# Side-chain swaps in a nanobody against FlgN

The target is the flagellar protein FlgN from Oscillospiraceae: MLTPEHFSRAMATEKAMYRALTDLEELTGELAQAANRNDRVSLRMYLSLRQEPLEQLAQHKAALDRQCASLPEPDGRMLRELLNQPSPPACPGSEELVRQVARTRALWERVVRADRQISLKLTGSSSFYNKEKPAL

The starting binder is a 119-residue nanobody: EVQLLESGGGLVQPGGSLRLSCAASGRISNIHSMAWFRQAPGKERELVSEIVLGFYITYADSVKGRFTISRDNSKNTLYLQMNSLKPEDTAVYYCNAKKYTADGNYSYWGQGTLVTVSS

Numbering runs sequentially along each chain and follows no antibody scheme. All structures and outcomes here are computed, and binding has not been measured.

The site is mostly helical. The nanobody's CDR2 loop covers a surface around FlgN's Trp108 and Val112. From CDR3, Tyr100 lies among the target's Leu31, Leu47, Ile118 and Leu122, while Asp103 forms salt bridges with the target's Arg40 and Arg44. Every swap is in the nanobody, and each variant is compared with the working design, the best so far.

## Asn105Asp

With Asn105Asp, the variant is predicted to match the working design as a binder. The pose shifts, but this CDR3 residue still hydrogen-bonds to FlgN's Ser119 and rests on Thr123. Either an amide or a carboxylate can accept that bond, so the charge apparently adds little. The swap is not kept.

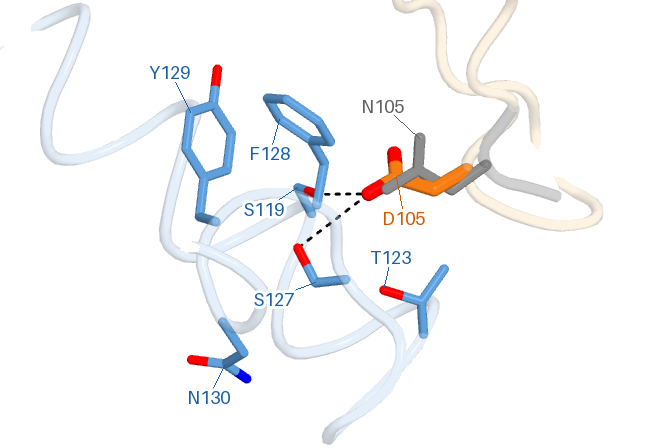
Asn105Asp near FlgN's Ser119 and Thr123, with the old side chain gray, the new one orange and target residues blue. Dashes in these pictures mark polar contacts in a single prediction; only those that persist from model to model count as bonds in the text.

## Asn30His, Val52Gln, Leu53Tyr and Asn105Ser

Applied together, these swaps are predicted to be detrimental to binding. His30 in CDR1 keeps the hydrogen bond to FlgN's Gln51, and Gln52 still meets its Val112. Tyr53 adds hydrogen bonds to the target's Arg50 and Asp115, and Ser105 retains the bond to Ser119 while reaching Phe128. These contacts do not explain the decline, though placing polar glutamine against valine may carry a cost. The set is dropped.

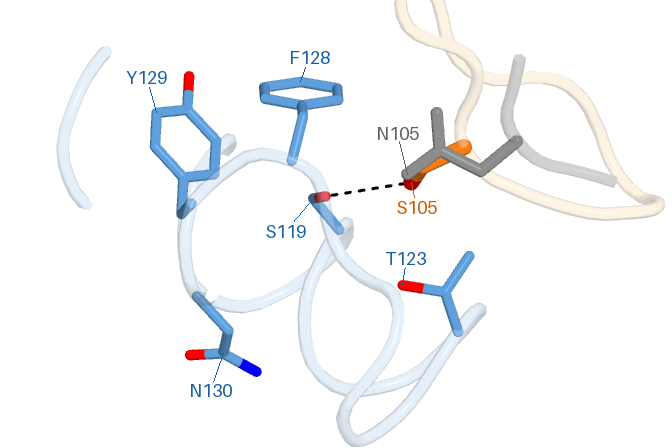
Asn105Ser near FlgN's Ser119, Thr123 and Phe128.

## Phe55Val

The computed effect of Phe55Val is favorable for binding. In CDR2, valine touches the same FlgN residues as phenylalanine: Leu57, Ala58, Lys61 and Trp108. The pose shifts, and the binder's Leu53 gains contact with the target's Leu54. A smaller hydrophobic group may let the loop settle more comfortably. This variant becomes the working design.

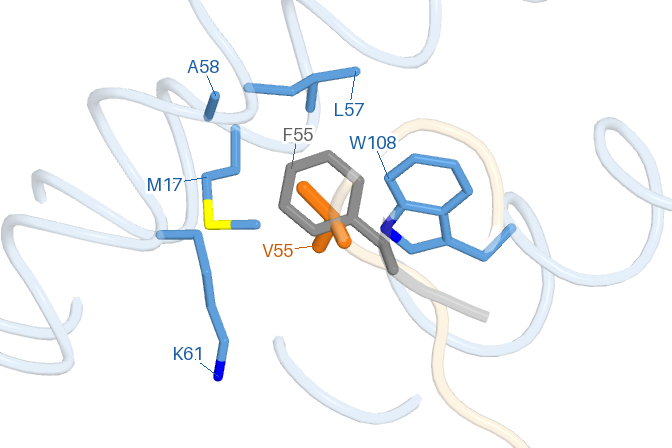
Phe55Val beside FlgN's Leu57, Ala58, Lys61 and Trp108.

## Leu53Phe, Tyr100Phe, Tyr106His and Ser107Gly

Per the model, this combination probably leaves recognition of FlgN about the same. Phe53 adds contact with the target's Arg50. Phe100, lacking a hydroxyl, loses the hydrogen bonds to FlgN's Arg50 and Asp115, along with packing on Leu31 and Leu47. His106 gives up the target's Tyr129 and Asn130, and Gly107 has no stable partner. The shifted pose loses other contacts too, so the contacts do not account for the even result. None of these swaps is kept.

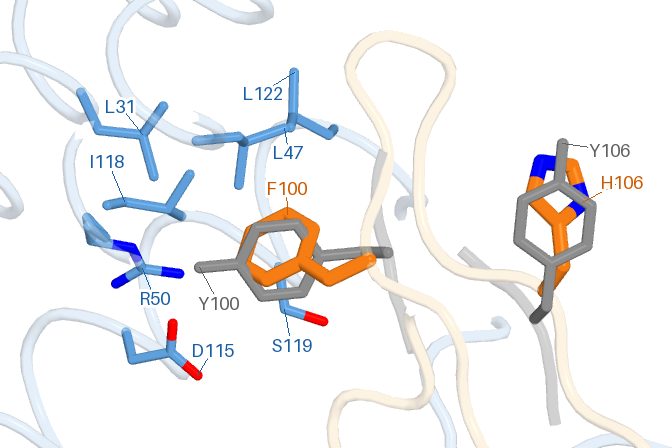
Tyr100Phe and Tyr106His, with FlgN's Leu47, Arg50, Asp115 and Leu122 among the residues drawn.

## Tyr100Phe, Ala102Trp and Tyr106Thr

With these CDR3 swaps, the variant is expected to be a far poorer binder than the working design. The model cannot place it reliably, so its contacts are unknown. Phe100 was tolerated in the previous combination, which turns suspicion toward the others. Tryptophan may crowd the spot where Ala102 meets FlgN's Leu43 and Arg44, and threonine removes the ring that rested on its Tyr129. The variant is discarded.

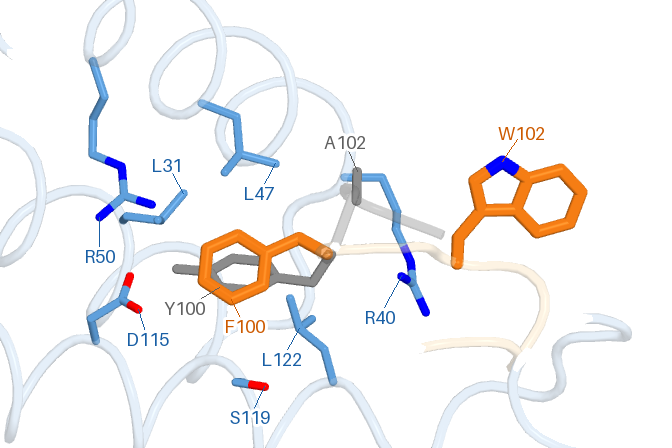
Tyr100Phe and Ala102Trp laid onto the earlier design's pose, near FlgN's Arg40, Leu47 and Asp115.

## His32Arg, Ser33Arg and Asn105Gln

Applied to the working design, this trio is predicted to benefit binding. In CDR1, position 32 trades a hydrogen bond with FlgN's Asp115 for one with Gln51, while Arg33, like the serine before it, has no lasting contact. Gln105 keeps the bond to the target's Ser119 but leaves Thr123, and the binder's Glu50 loses its salt bridge to the target's Arg116. The gain is not evident from these contacts, and no single swap can claim it. All three are carried forward.

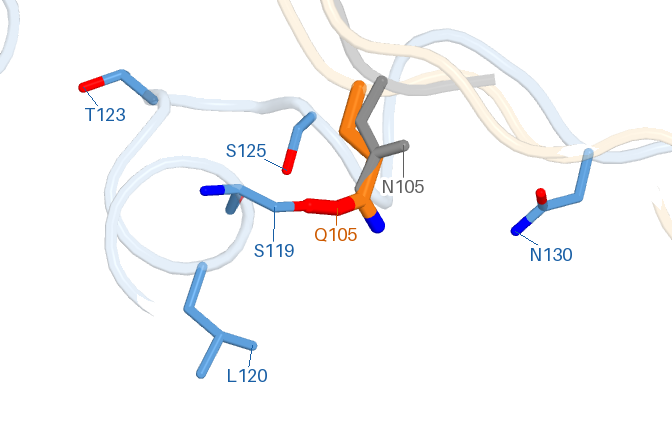
Asn105Gln near FlgN's Ser119, Thr123 and Asn130.

## Lys99Met

The predicted effect of Lys99Met is neutral for binding. Neither side chain at this CDR3 position consistently touches FlgN, which probably explains why removing the charge matters little. The binder's Tyr106 loses contact with the target's Tyr129 at no evident cost. The working design stands.

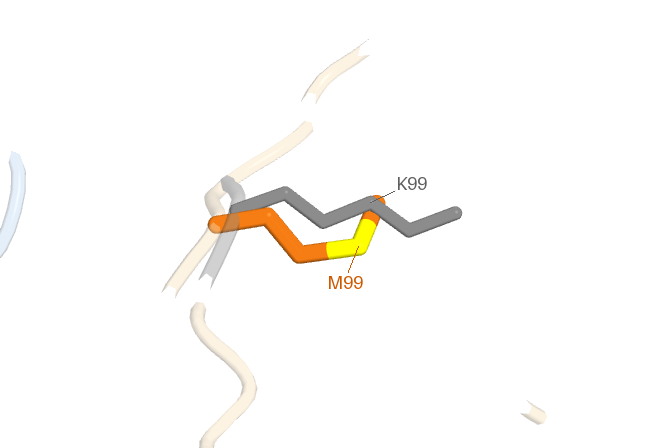
Lys99Met, with no target residue close enough to be drawn.

## Val55Phe, Ile57Thr, Tyr100Met and Tyr106Phe

According to the model, these swaps probably impair recognition. Phe55 exchanges FlgN's Leu57 for Met17. Met100 keeps some hydrophobic packing but loses the target's Leu31 and the hydrogen bonds to Arg50 and Asp115. Thr57 remains out of contact, and Phe106 still rests on the target's Tyr129. The binder's Asp103 also loses its salt bridge to FlgN's Arg44. Positions 55 and 100 are both plausible causes, and the set is dropped.

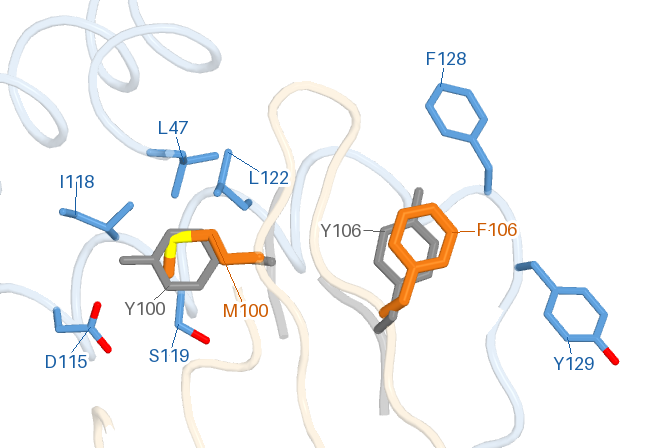
Tyr100Met and Tyr106Phe with FlgN's Leu47, Ile118, Leu122 and Tyr129.

## Arg32Asp, Tyr56Lys, Gly104Thr and Tyr108Phe

With these swaps in place, the working design is predicted to remain by far the better binder. Asp32 loses the hydrogen bond to FlgN's Gln51 and only grazes Arg50. Thr104 and Phe108 give up their predecessors' contacts, and the pose moves. Lys56 stays on the target's Trp108 and Val112 and gains a salt bridge to Glu109, but an attractive charge pair need not compensate for changes elsewhere. Nothing is carried forward.

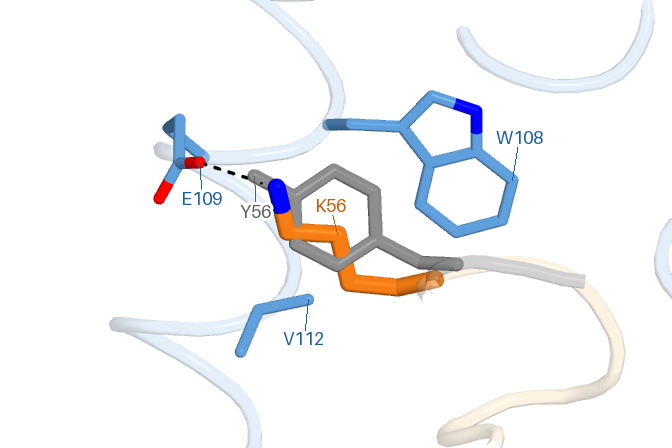
Tyr56Lys beside FlgN's Trp108, Glu109 and Val112.

## Val55Phe

Applied alone, Val55Phe is predicted to be detrimental to binding. The ring retains FlgN's Lys61 and Trp108 but loses Leu57. Position 55 has now been tested singly in both directions, and both comparisons suggest that a compact aliphatic group suits this patch better. Valine stays.

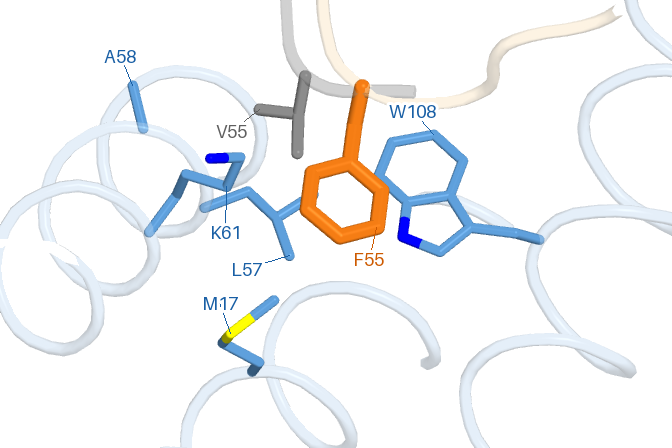
Val55Phe near FlgN's Leu57, Lys61 and Trp108.

## Val52Ile

The computed effect of Val52Ile is neutral for binding. Both branched side chains lie against FlgN's Val112, and the binder's Tyr56 picks up contact with the target's Glu109. The extra carbon seems to fit without offering an advantage, so it is not kept.

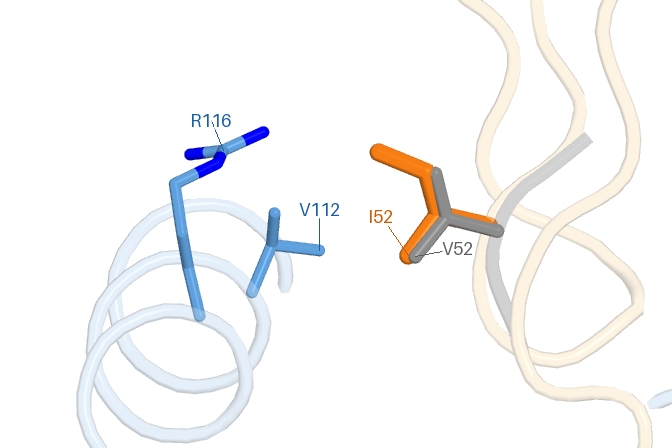
Val52Ile beside FlgN's Val112 and Arg116.

## Val52Pro, Gly104Gln, Tyr106Ile and Tyr108Phe

Per the model, this set probably impairs recognition severely, and no trustworthy pose emerges. Previously, Val52 met FlgN's Val112, Gly104 brushed its Leu122 and Ser125, and both tyrosines touched its Tyr129. Proline could distort CDR2, and replacing glycine could strain CDR3, but neither idea is tested separately. The variant is discarded.

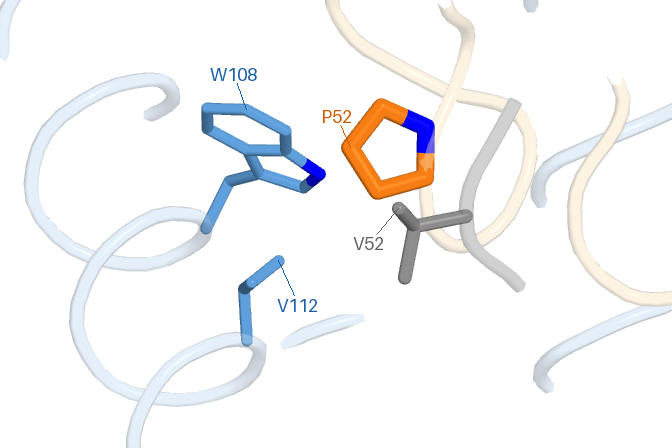
Val52Pro near FlgN's Trp108 and Val112.

## Arg32Lys

With Arg32Lys, the variant is expected to bind about as well as the working design. Lysine preserves the hydrogen bond to FlgN's Gln51, suggesting that either long, basic side chain serves. The pose shifts and restores the salt bridge between the binder's Glu50 and the target's Arg116, without net gain. Arginine stays.

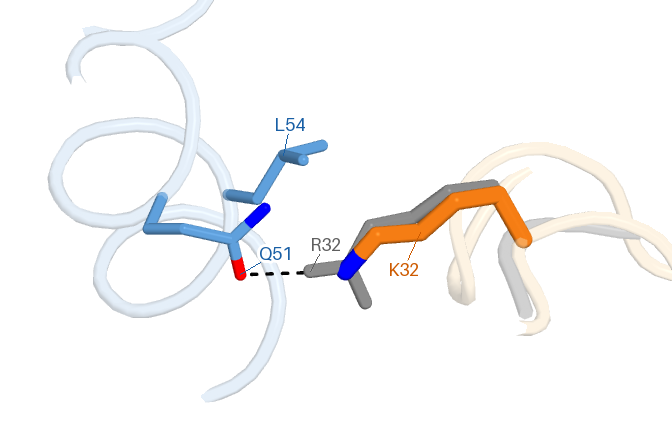
Arg32Lys near FlgN's Gln51 and Leu54.

## Ser107Gly

Applied to this binder, Ser107Gly is predicted to be neutral for binding. Serine only skims FlgN's Tyr129 and Asn130, and glycine likewise skims Asn130 and Glu132. This CDR3 side chain appears to contribute little, and the working design is unchanged.

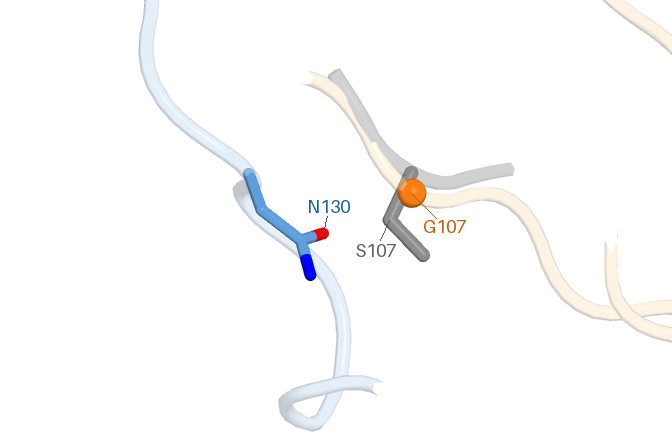
Ser107Gly near FlgN's Asn130.

## Asn30Ile, Val55Ile, Lys98Ala and Lys99Met

The predicted effect of these swaps is favorable for binding. Ile30 gives up the hydrogen bond to FlgN's Gln51, and Ile55 keeps Leu57 and Trp108 while leaving Lys61. Neither lysine had a steady partner, but in the shifted pose Ala98 packs against the target's Phe128 and Met99 grazes it. The binder's Arg33 now meets that ring and hydrogen-bonds to its backbone, while Tyr100 loses its bond to the target's Arg50. Shortening residue 98 may make room for Phe128, although that swap is not isolated. The whole set is kept.

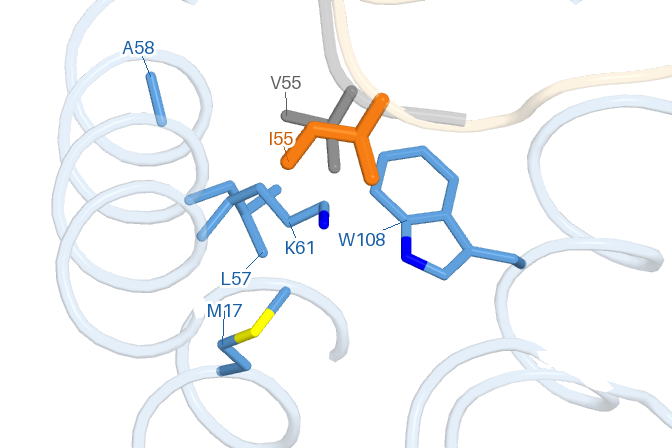
Val55Ile near FlgN's Leu57, Lys61 and Trp108.

## The resulting design

This last variant is the best overall: EVQLLESGGGLVQPGGSLRLSCAASGRISIIRRMAWFRQAPGKERELVSEIVLGIYITYADSVKGRFTISRDNSKNTLYLQMNSLKPEDTAVYYCNAAMYTADGQYSYWGQGTLVTVSS

It carries Asn30Ile, His32Arg, Ser33Arg, Phe55Ile, Lys98Ala, Lys99Met and Asn105Gln. It is predicted to bind far better than the starting nanobody, and its interface is modelled with confidence.

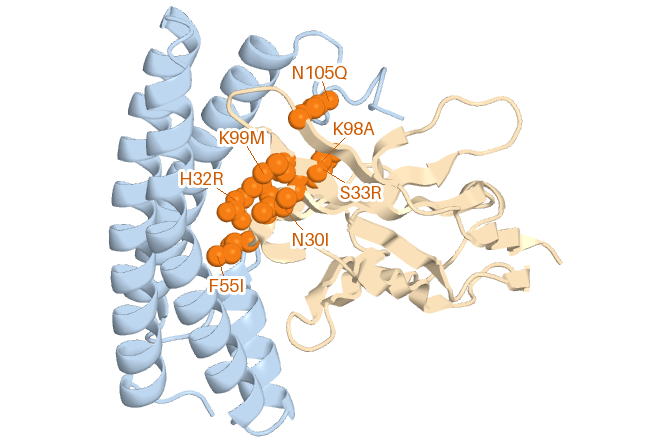
The final complex, with FlgN pale blue, the nanobody pale orange and side chains that differ from the start as orange spheres.

## What FlgN asks of a binder

The predictions favor a hydrophobic CDR2 face, with valine or isoleucine at 52 against FlgN's Val112, and Leu53 and Tyr56 around its Trp108. The clearest preference is at binder position 55, where a branched aliphatic side chain suits the target's Leu57 and Trp108 better than phenylalanine does.

In CDR3, the favored designs keep an aromatic ring at 100 among FlgN's leucines, a small residue at 102, and Asp103 facing the target's Arg40 and Arg44. Tyrosine at 100 also bonds to the target's Asp115, though phenylalanine is tolerated in one combination. Binder position 32 accepts arginine or lysine. The best model also surrounds FlgN's Phe128 with Arg33, Ala98, Tyr100 and Gln105, while the framework's Phe37 and Trp109 meet the target's Pro134.

The predictions argue against phenylalanine at binder position 55. More tentatively, they discourage proline at 52, aspartate at 32, bulk at 102 and replacing Gly104, all seen only within unfavorable combinations. An added hydrogen bond or salt bridge is not enough to ensure better predicted binding.